# Mutations in a minibinder against Pseudomonas FlhE

An arginine on one strand of the Pseudomonas flagellar protein FlhE met three kinds of side chain from a 94-residue minibinder: an aspartate paired with its charge, a phenylalanine lay against it, and a like-charged lysine sat nearby.

Target sequence: MLSASRIALVLLAGLDVAMAGSYQSSAALPVIHSKGYLHTIELPVSRHVPPAAMIKNTSWSWNVAGWPQGLEVYLCQGASLCLDITRQRTGSTTFFDNRFADRKFHYAIRVGAAGRVPVAGQQGRVTINW

Starting binder sequence: HESAEIELKKLSDTQYLIKLKVTILSEGKLRTFNINEKVFLVKPADGKAEYDLEFAFVVYDKKGNNIFVFIKQTGKVTTIDVNYLGKVHHFILN

Co-folded model of the target and the binder:
């Protein structure tokens, strides 16, 4: 015999499916004074990301003053999953799709050996949709 | 003397096994790290690859300090940057 509690459980699962979500996170980007030196900038995760939510799209926006030579900018989730966003100050991607939405992103930013310092960072932002 | 030895083994279209033995001069001492990691290929967001292979990853020493590794390969030339304790160590391998 199926009970009313099983029906209620199904309704709760349906609510989770109906609640697509999003969060934005941002941080100041540093002033880069040295070539080759990597700066990592953590982007906090929203407390409201549902457990086990999977990414369906990621977008970003980052900026520095001017158009400095040799700047390298990466958007990363975890230790080694990185998208090179150097040539696109804004954009969206499916690269992180089906990764957990409750794991932190970070910016990794540096000026390569052939570049010029200083570089005045402004802001880096990520938007995660699940 | 600082040195680097690297092996790259393709595991899939998106992941490589990287074996890197790097010896760097840090805080007046030669330090050797043996790095053996499965690492994702860096993907250019605009689809315009500048390198044949690119990797950017972090590992940790015994004290938990970050060891940032950047590897770029085009043709036979491999460049390796190791960022450790605020210093950059650069290697060019053929």
């Amino acid at each position: 015999m199926l009970s009313a509690s099983r029906i209620a459980l199904v309704l709760l699962a349906g609510l989770d499916v109906a609640m697509a979500g999003s969060y934005q996170s941002s941080a100041a980007l540093p002033v880069i004074h040295s070539k080759g030196y990597l700066h990592t900038i953590e982007l906090p995760v929203s407390r409201h990301v549902p457990p086990a939510a999977m990414i369906k799209n990621t977008s970003w926006s980052w900026n520095v003053a001017g158009w400095p030579q040799g700047l390298e900018v990466y958007l990363c989730q975890g230790a080694s999953l990185c998208l090179d966003i150097t040539r696109q100050r804004t954009g969206s991607t499916t690269f992180f799709d089906n990764r957990f939405a409750d794991r932190k992103f970070h910016y990794a930013i540096r000026v390569g050996a052939a570049g010029r310092v200083p570089v005045a960072g402004q802001q880096g932002r990520v938007t995660i949709n699940w | 003397h600082e040195s680097a030895e690297i092996e790259l083994k393709k595991l899939s279209d998106t992941q490589y096994l990287i074996k890197l033995k790097v010896t760097i001069l840090s805080e007046g001492k030669l330090r050797t790290f043996n790095i053996n990691e499965k690492v994702f290929l860096v993907k250019p967001a605009d689809g315009k690859a500048e390198y044949d292979l690119e990797f950017a990853f972090v590992v940790y020493d015994k004290k938990g300090n970050n060891i940032f590794v950047f590897i770029k390969q085009t043709g036979k030339v491999t460049t390796i940057d190791v960022n450790y304790l605020g210093k950059v160590h650069h290697f060019i391998l053929n």

Besides this arginine, Arg110, the target site included a loop carrying Gly36, Tyr37 and Leu38, the ring of Tyr74, and a stretch from Ala79 to Gln88. All structures and binding changes reported here were computed, not measured. Each variant carried one binder mutation and was compared with the template, the best design up to that point; only improvements were carried forward.

## p.Phe68Asp

Phe68, on binder strand 5, rested against target Leu38 and Thr40. With aspartate there, computed binding went down. Asp68 reached only Leu38, and a backbone hydrogen bond between binder Lys43 and target Cys82 disappeared. A short, charged side chain probably covered this largely nonpolar patch poorly.

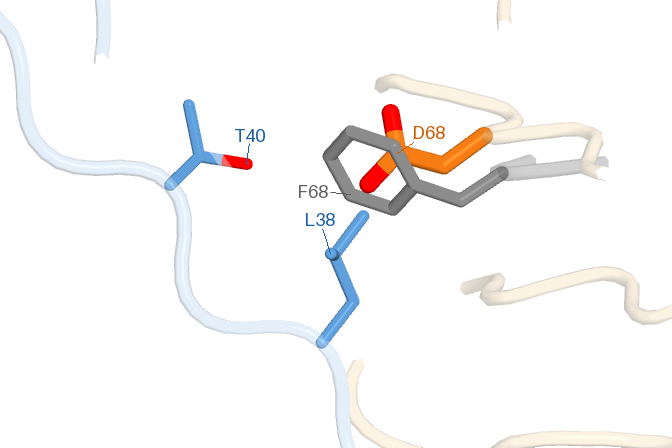
The p.Phe68Asp site, with the old side chain in gray, the new in orange, and target Leu38 and Thr40 in blue. Dashes in these pictures mark polar contacts in a single prediction; the discussion ignores those that don't recur across predictions.

## p.Asp81Glu

Asp81, on binder strand 6, formed a salt bridge with target Arg110. Lengthening it to glutamate brought a predicted loss. The bridge survived, but binder Phe70 lost contact with Arg110, as did binder Phe40 with target Ser80. Accommodating the extra methylene may have shifted the interface.

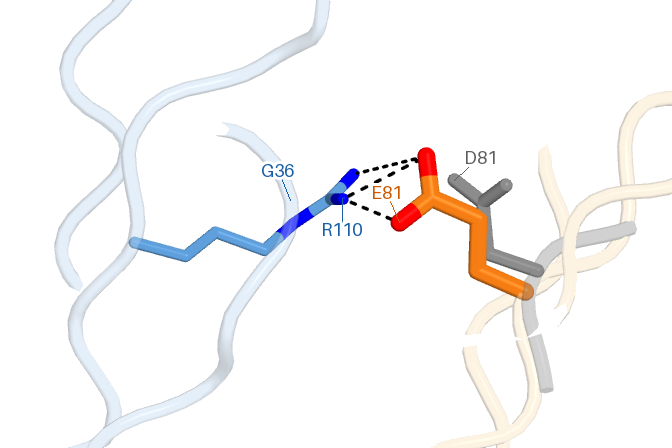
Mutation p.Asp81Glu beside target Gly36 and Arg110.

## p.Phe70Tyr

On binder strand 5, Phe70 touched target Leu38 and Arg110. Tyrosine was predicted to destabilize the complex severely. The variant could not be placed reliably, leaving its contacts unknown; the position may not tolerate added bulk or polarity.

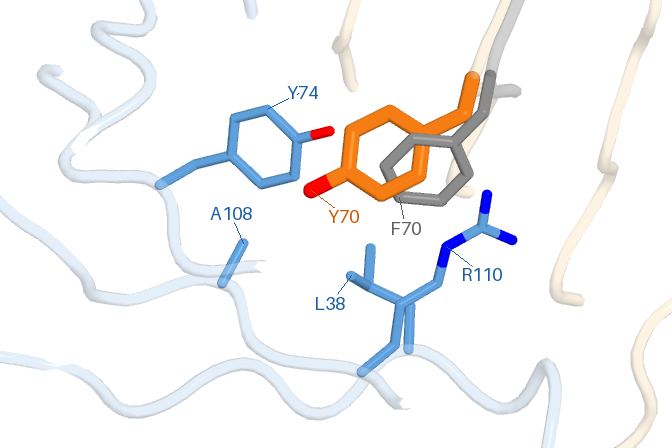
Mutation p.Phe70Tyr among target Leu38, Tyr74, Ala108 and Arg110.

## p.Phe68Tyr

A hydroxyl was added to binder Phe68, the ring lying on target Leu38 and Thr40. Predicted binding improved, and this variant became the template. Tyr68 kept both contacts and hydrogen-bonded to target His106, while binder Ala56 and Asn83 gained packing against target Cys82 and Leu38, respectively. In this template, the hydroxyl plausibly added a polar contact without sacrificing ring packing.

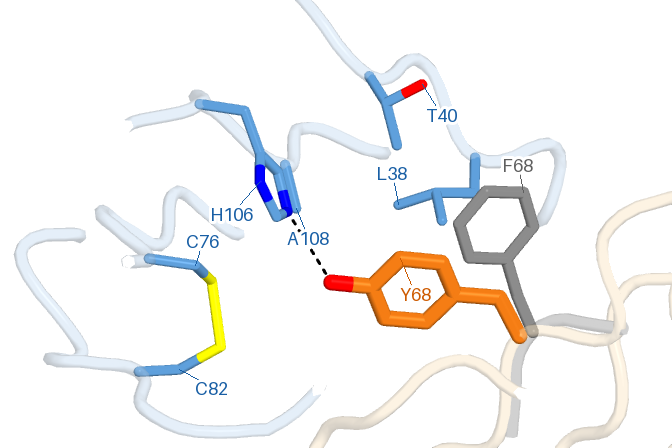
Mutation p.Phe68Tyr with target residues including Leu38, Thr40 and His106.

## p.Asn83Val

Asn83, on binder strand 6, touched target Leu38 and hydrogen-bonded to its backbone. Valine caused a large predicted loss. Val83 contacted target Tyr37 instead, and binder Tyr68 lost its bond to target His106. Valine's side chain cannot form hydrogen bonds, which likely accounted for much of the cost.

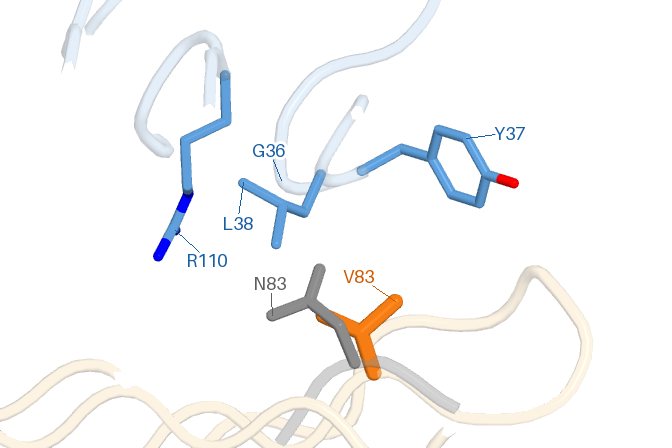
Mutation p.Asn83Val near target Gly36, Tyr37, Leu38 and Arg110.

## p.Asn83Gln

The same binder asparagine, bonded to the backbone of target Leu38, was extended to glutamine. Computed binding went up sharply, and Gln83 joined Tyr68 in the template. It preserved the hydrogen bond and lay against both target Tyr37 and Leu38. Binder Val88 also reached Tyr37, while Tyr68 switched its bond from target His106 to Thr40. The longer amide apparently satisfied the backbone while covering more of the loop.

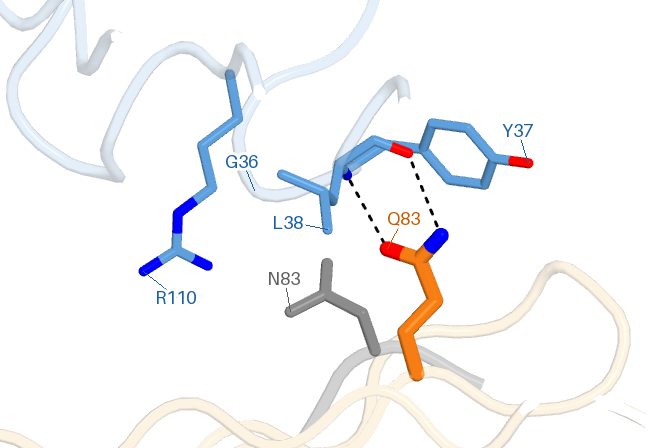
Mutation p.Asn83Gln near target Gly36, Tyr37, Leu38 and Arg110.

## p.Leu41Phe

Leu41, in a binder loop, only grazed target Cys82 and Phe95. Phenylalanine greatly reduced predicted binding. The ring found no stable target contact, and hydrogen bonds from binder Lys43 and Tyr68 to target Cys82 and Thr40 were lost. Its bulk may have disturbed the binder's own loop.

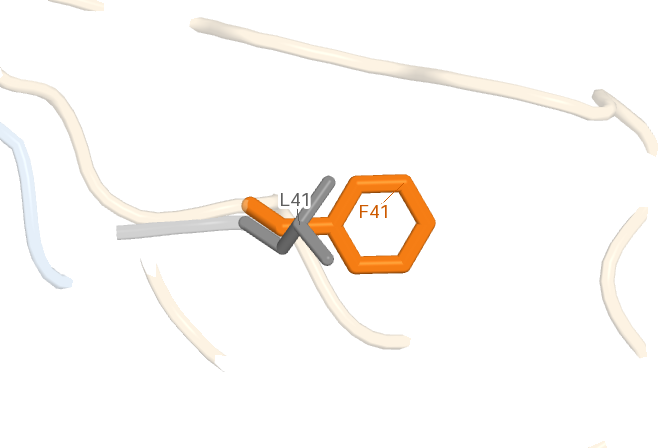
Mutation p.Leu41Phe, with no target residue near enough to draw.

## p.Tyr68Val

Binder Tyr68 covered target Leu38 and Thr40, hydrogen-bonding to the latter. Valine was predicted to destabilize the complex. It scarcely reached Leu38, and binder Glu54 and Val58 lost packing against target Tyr74 and Ala79. Although hydrophobic, valine was probably too short.

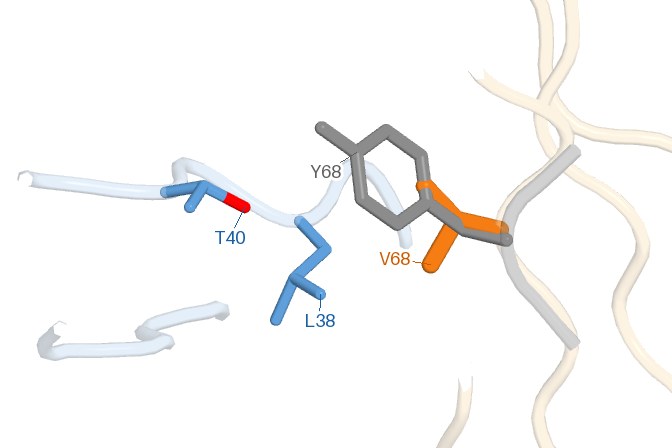
Mutation p.Tyr68Val opposite target Leu38 and Thr40.

## p.Gly86Glu

Binder Gly86 sat in a loop, brushing target Tyr37. Computed binding went down steeply with glutamate, and no dependable model of the complex emerged. A side chain might crowd the target here, or the loop might need glycine's backbone flexibility.

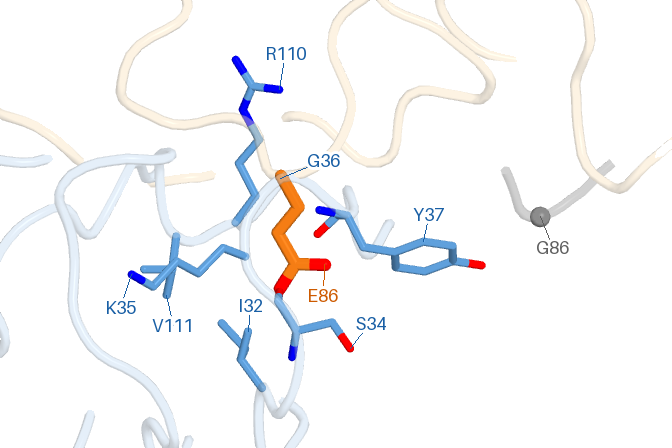
Variant p.Gly86Glu laid onto the template's pose, near target residues including Lys35, Gly36, Tyr37 and Arg110.

## p.Phe57Met

Phe57, on binder strand 4, leaned on target Ser80. Methionine left predicted binding essentially unchanged. Met57 made only marginal contact with target Ala79 and Ser80, suggesting that the ring's packing there was dispensable.

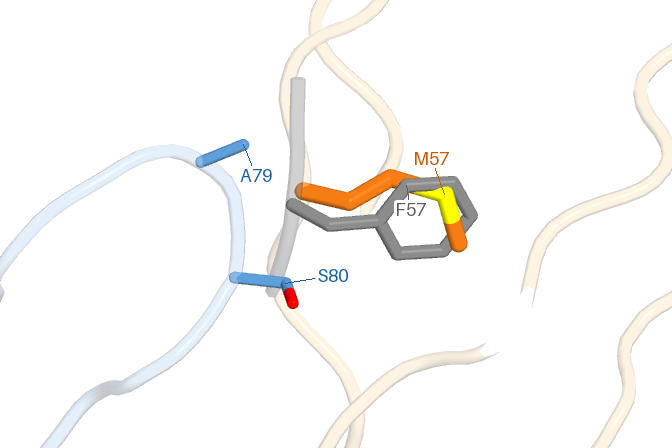
Mutation p.Phe57Met beside target Ala79 and Ser80.

## p.Lys43Ile

Binder loop residue Lys43 made backbone hydrogen bonds with target Cys82 and Asp84 and touched target Leu83 and Phe95. Isoleucine produced no clear predicted gain or loss. Only the Asp84 bond and Phe95 contact remained, and neither appeared to require a positive charge.

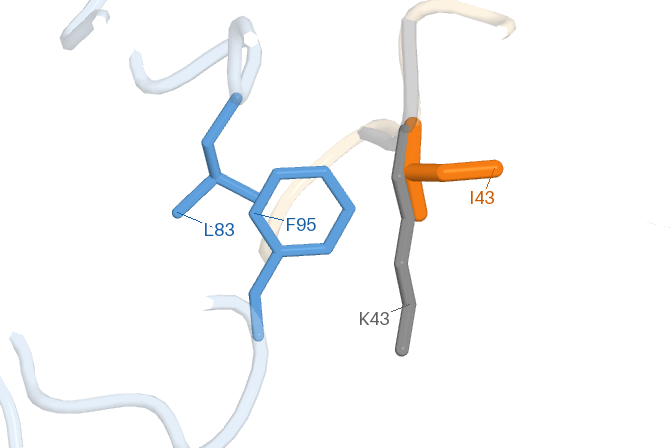
Mutation p.Lys43Ile with target Leu83 and Phe95.

## p.Val58Arg

Val58, on binder strand 4, met target Ala79 through both packing and a backbone hydrogen bond. With arginine, computed binding stayed about level. The packing went but the bond persisted, so this position probably contributed mainly through its backbone.

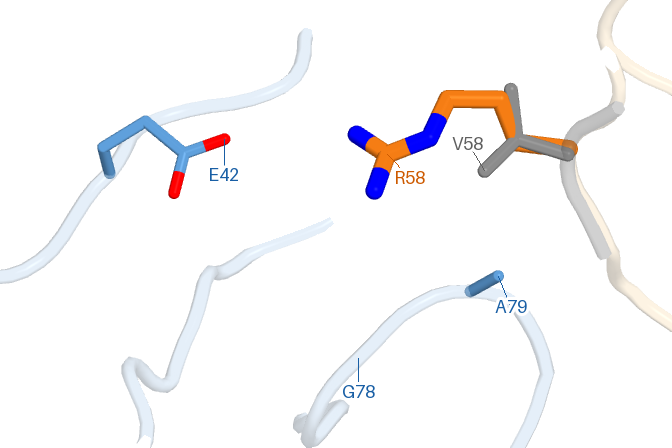
Mutation p.Val58Arg near target Glu42, Gly78 and Ala79.

## p.Val42Tyr

Binder loop residue Val42 sat against target Tyr74. Substituting tyrosine led to a large predicted loss. No trustworthy arrangement of the complex was obtained, so crowding by the much larger ring remained only a plausible explanation.

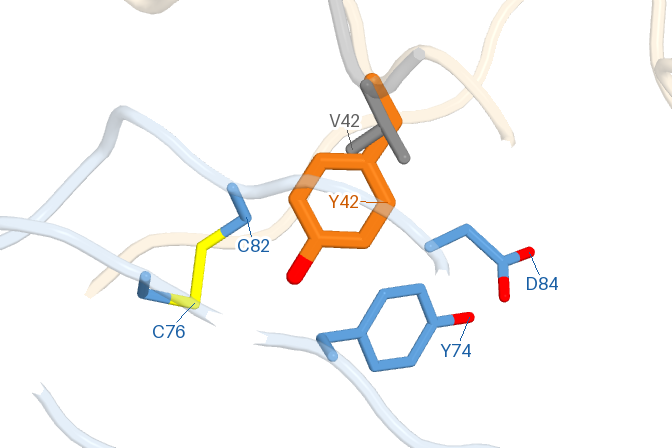
Mutation p.Val42Tyr among target Tyr74, Cys76, Cys82 and Asp84.

## p.Phe70Leu

In the current template, binder Phe70 contacted target Leu38 and Tyr74. Leucine was predicted to stabilize the complex and was carried forward. Leu70 lay against target Arg110, binder Val42 gained contacts with target Cys82 and Asp84, and binder Ala56 also met Cys82, although binder Lys43 lost its bond to that cysteine. A smaller nonpolar side chain may have let neighboring residues settle closer.

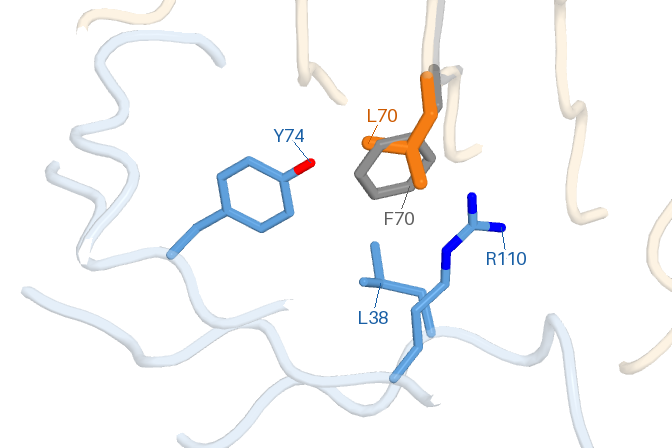
Mutation p.Phe70Leu among target Leu38, Tyr74 and Arg110.

## p.Lys43Gln

Binder Lys43 now bonded to the backbone of target Asp84 and touched target Phe95. Predicted binding was about the same with glutamine. Both contacts remained, consistent with a backbone interaction that several side chains could support.

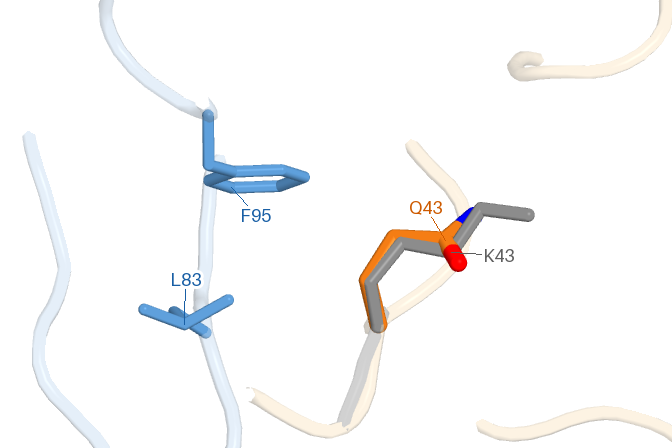
Mutation p.Lys43Gln with target Leu83 and Phe95.

## p.Phe57Gln

Glutamine replaced binder Phe57, which rested on target Ser80. Predicted binding was greatly reduced, and the binder's placement became uncertain. Since methionine had been tolerated, the position may need nonpolar character, perhaps to support the binder's own fold.

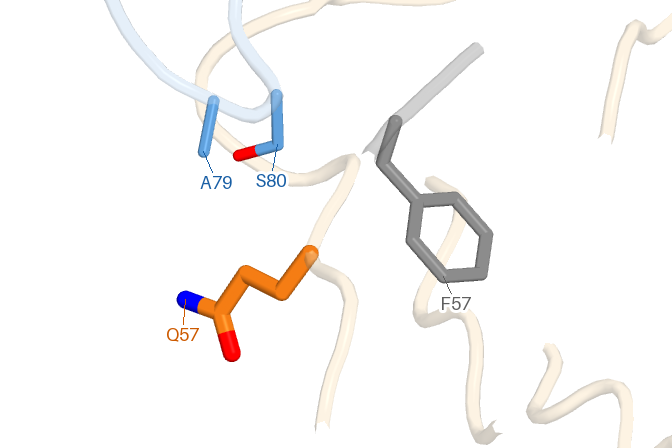
Variant p.Phe57Gln laid onto the template's pose, beside target Ala79 and Ser80.

## p.Lys48Ile

Lys48, in a binder loop, shared a backbone hydrogen bond with target Arg87. Computed binding held steady with isoleucine. The bond was retained, presumably because it did not depend on the lysine side chain.

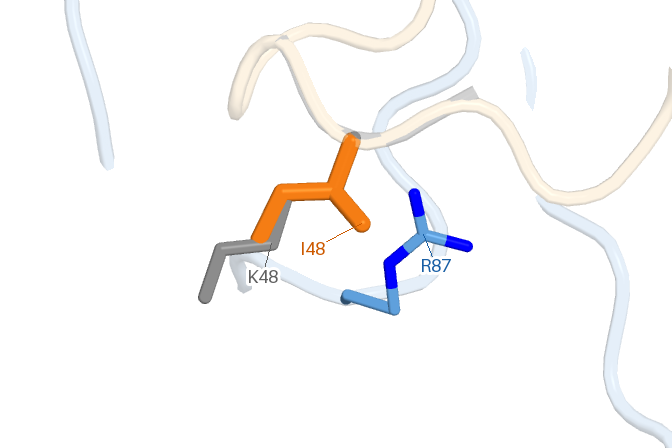
Mutation p.Lys48Ile next to target Arg87.

## p.Tyr68Phe

Binder Tyr68, which lay on target Leu38 and Thr40 and hydrogen-bonded to Thr40, was returned to phenylalanine. Predicted binding was effectively unchanged, so the template kept tyrosine. Phe68 preserved both packing contacts without the bond. The ring seemed to matter most; the hydroxyl's earlier benefit may have depended on a setting in which it reached target His106.

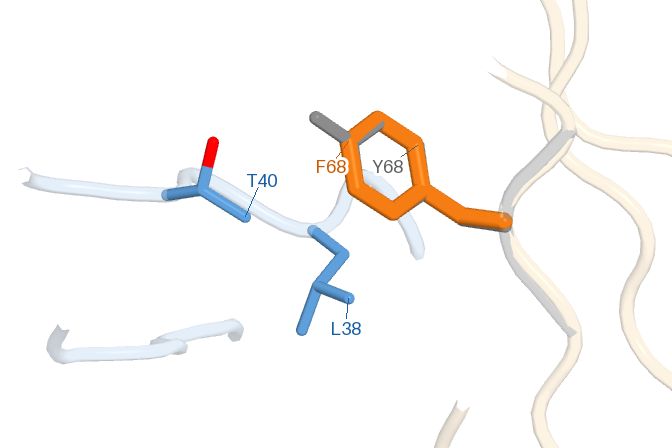
Mutation p.Tyr68Phe opposite target Leu38 and Thr40.

## p.Asp46Trp

Binder loop residue Asp46 formed a salt bridge with target Arg87 and met target Gln88 through packing and a backbone hydrogen bond. Tryptophan made little difference to computed binding. It kept the Gln88 bond and spread across target Asp84, Ile85, Thr86 and Arg87. Binder Lys43 regained its bond to target Cys82, while binder Lys48 lost its bond to Arg87. Broader packing may have offset the missing salt bridge.

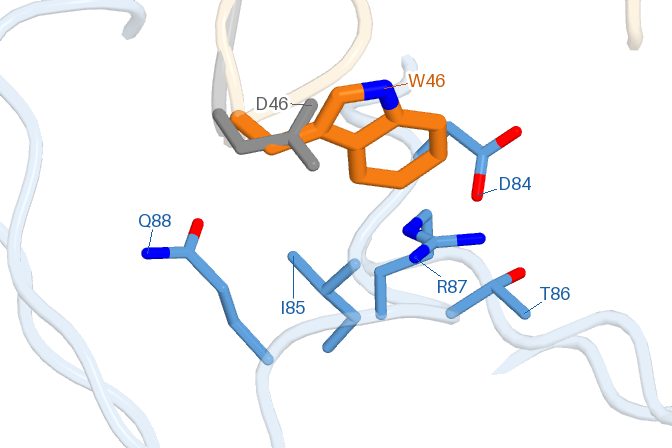
Mutation p.Asp46Trp along target Asp84 through Gln88.

## The final design and what the predictions favored

The best design was p.Phe68Tyr + p.Phe70Leu + p.Asn83Gln, with a large predicted gain over the start and a confidently modelled interface.

Final binder sequence: HESAEIELKKLSDTQYLIKLKVTILSEGKLRTFNINEKVFLVKPADGKAEYDLEFAFVVYDKKGNNIYVLIKQTGKVTTIDVQYLGKVHHFILN

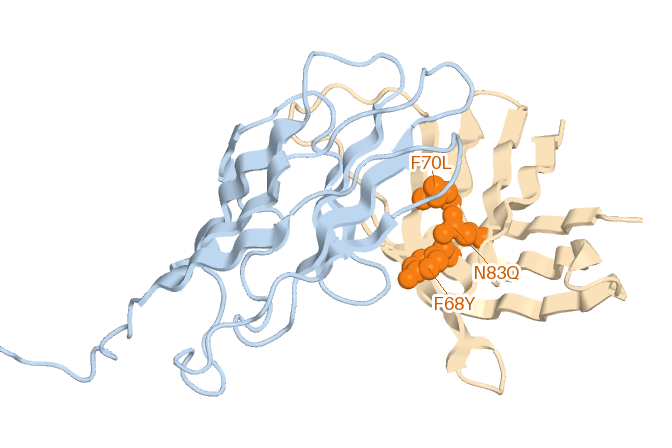
The final complex, with the target in pale blue, the binder in pale orange, and the side chains of p.Phe68Tyr + p.Phe70Leu + p.Asn83Gln as orange spheres.

The predicted gains clustered around target Tyr37, Leu38, Thr40 and Arg110. There, the predictions favored glutamine at binder position 83 to bond with the Leu38 backbone, an aromatic ring at 68, leucine rather than an aromatic at 70, and aspartate over glutamate at 81. Elsewhere, binder residues 43, 45 and 58 made backbone hydrogen bonds with target Asp84 or Ala79, and binder positions 43, 46, 48 and 58 accepted the replacements tried. Packing by binder Phe40 and Ala45 and salt bridges from binder Glu50 and Lys72 were present in the final model but went untested.

The predictions also favored keeping a sizeable nonpolar side chain at binder position 57 and glycine at 86, and avoiding short side chains at 68, tyrosine at 70, loss of the amide at 83, and aromatic bulk at 41 or 42.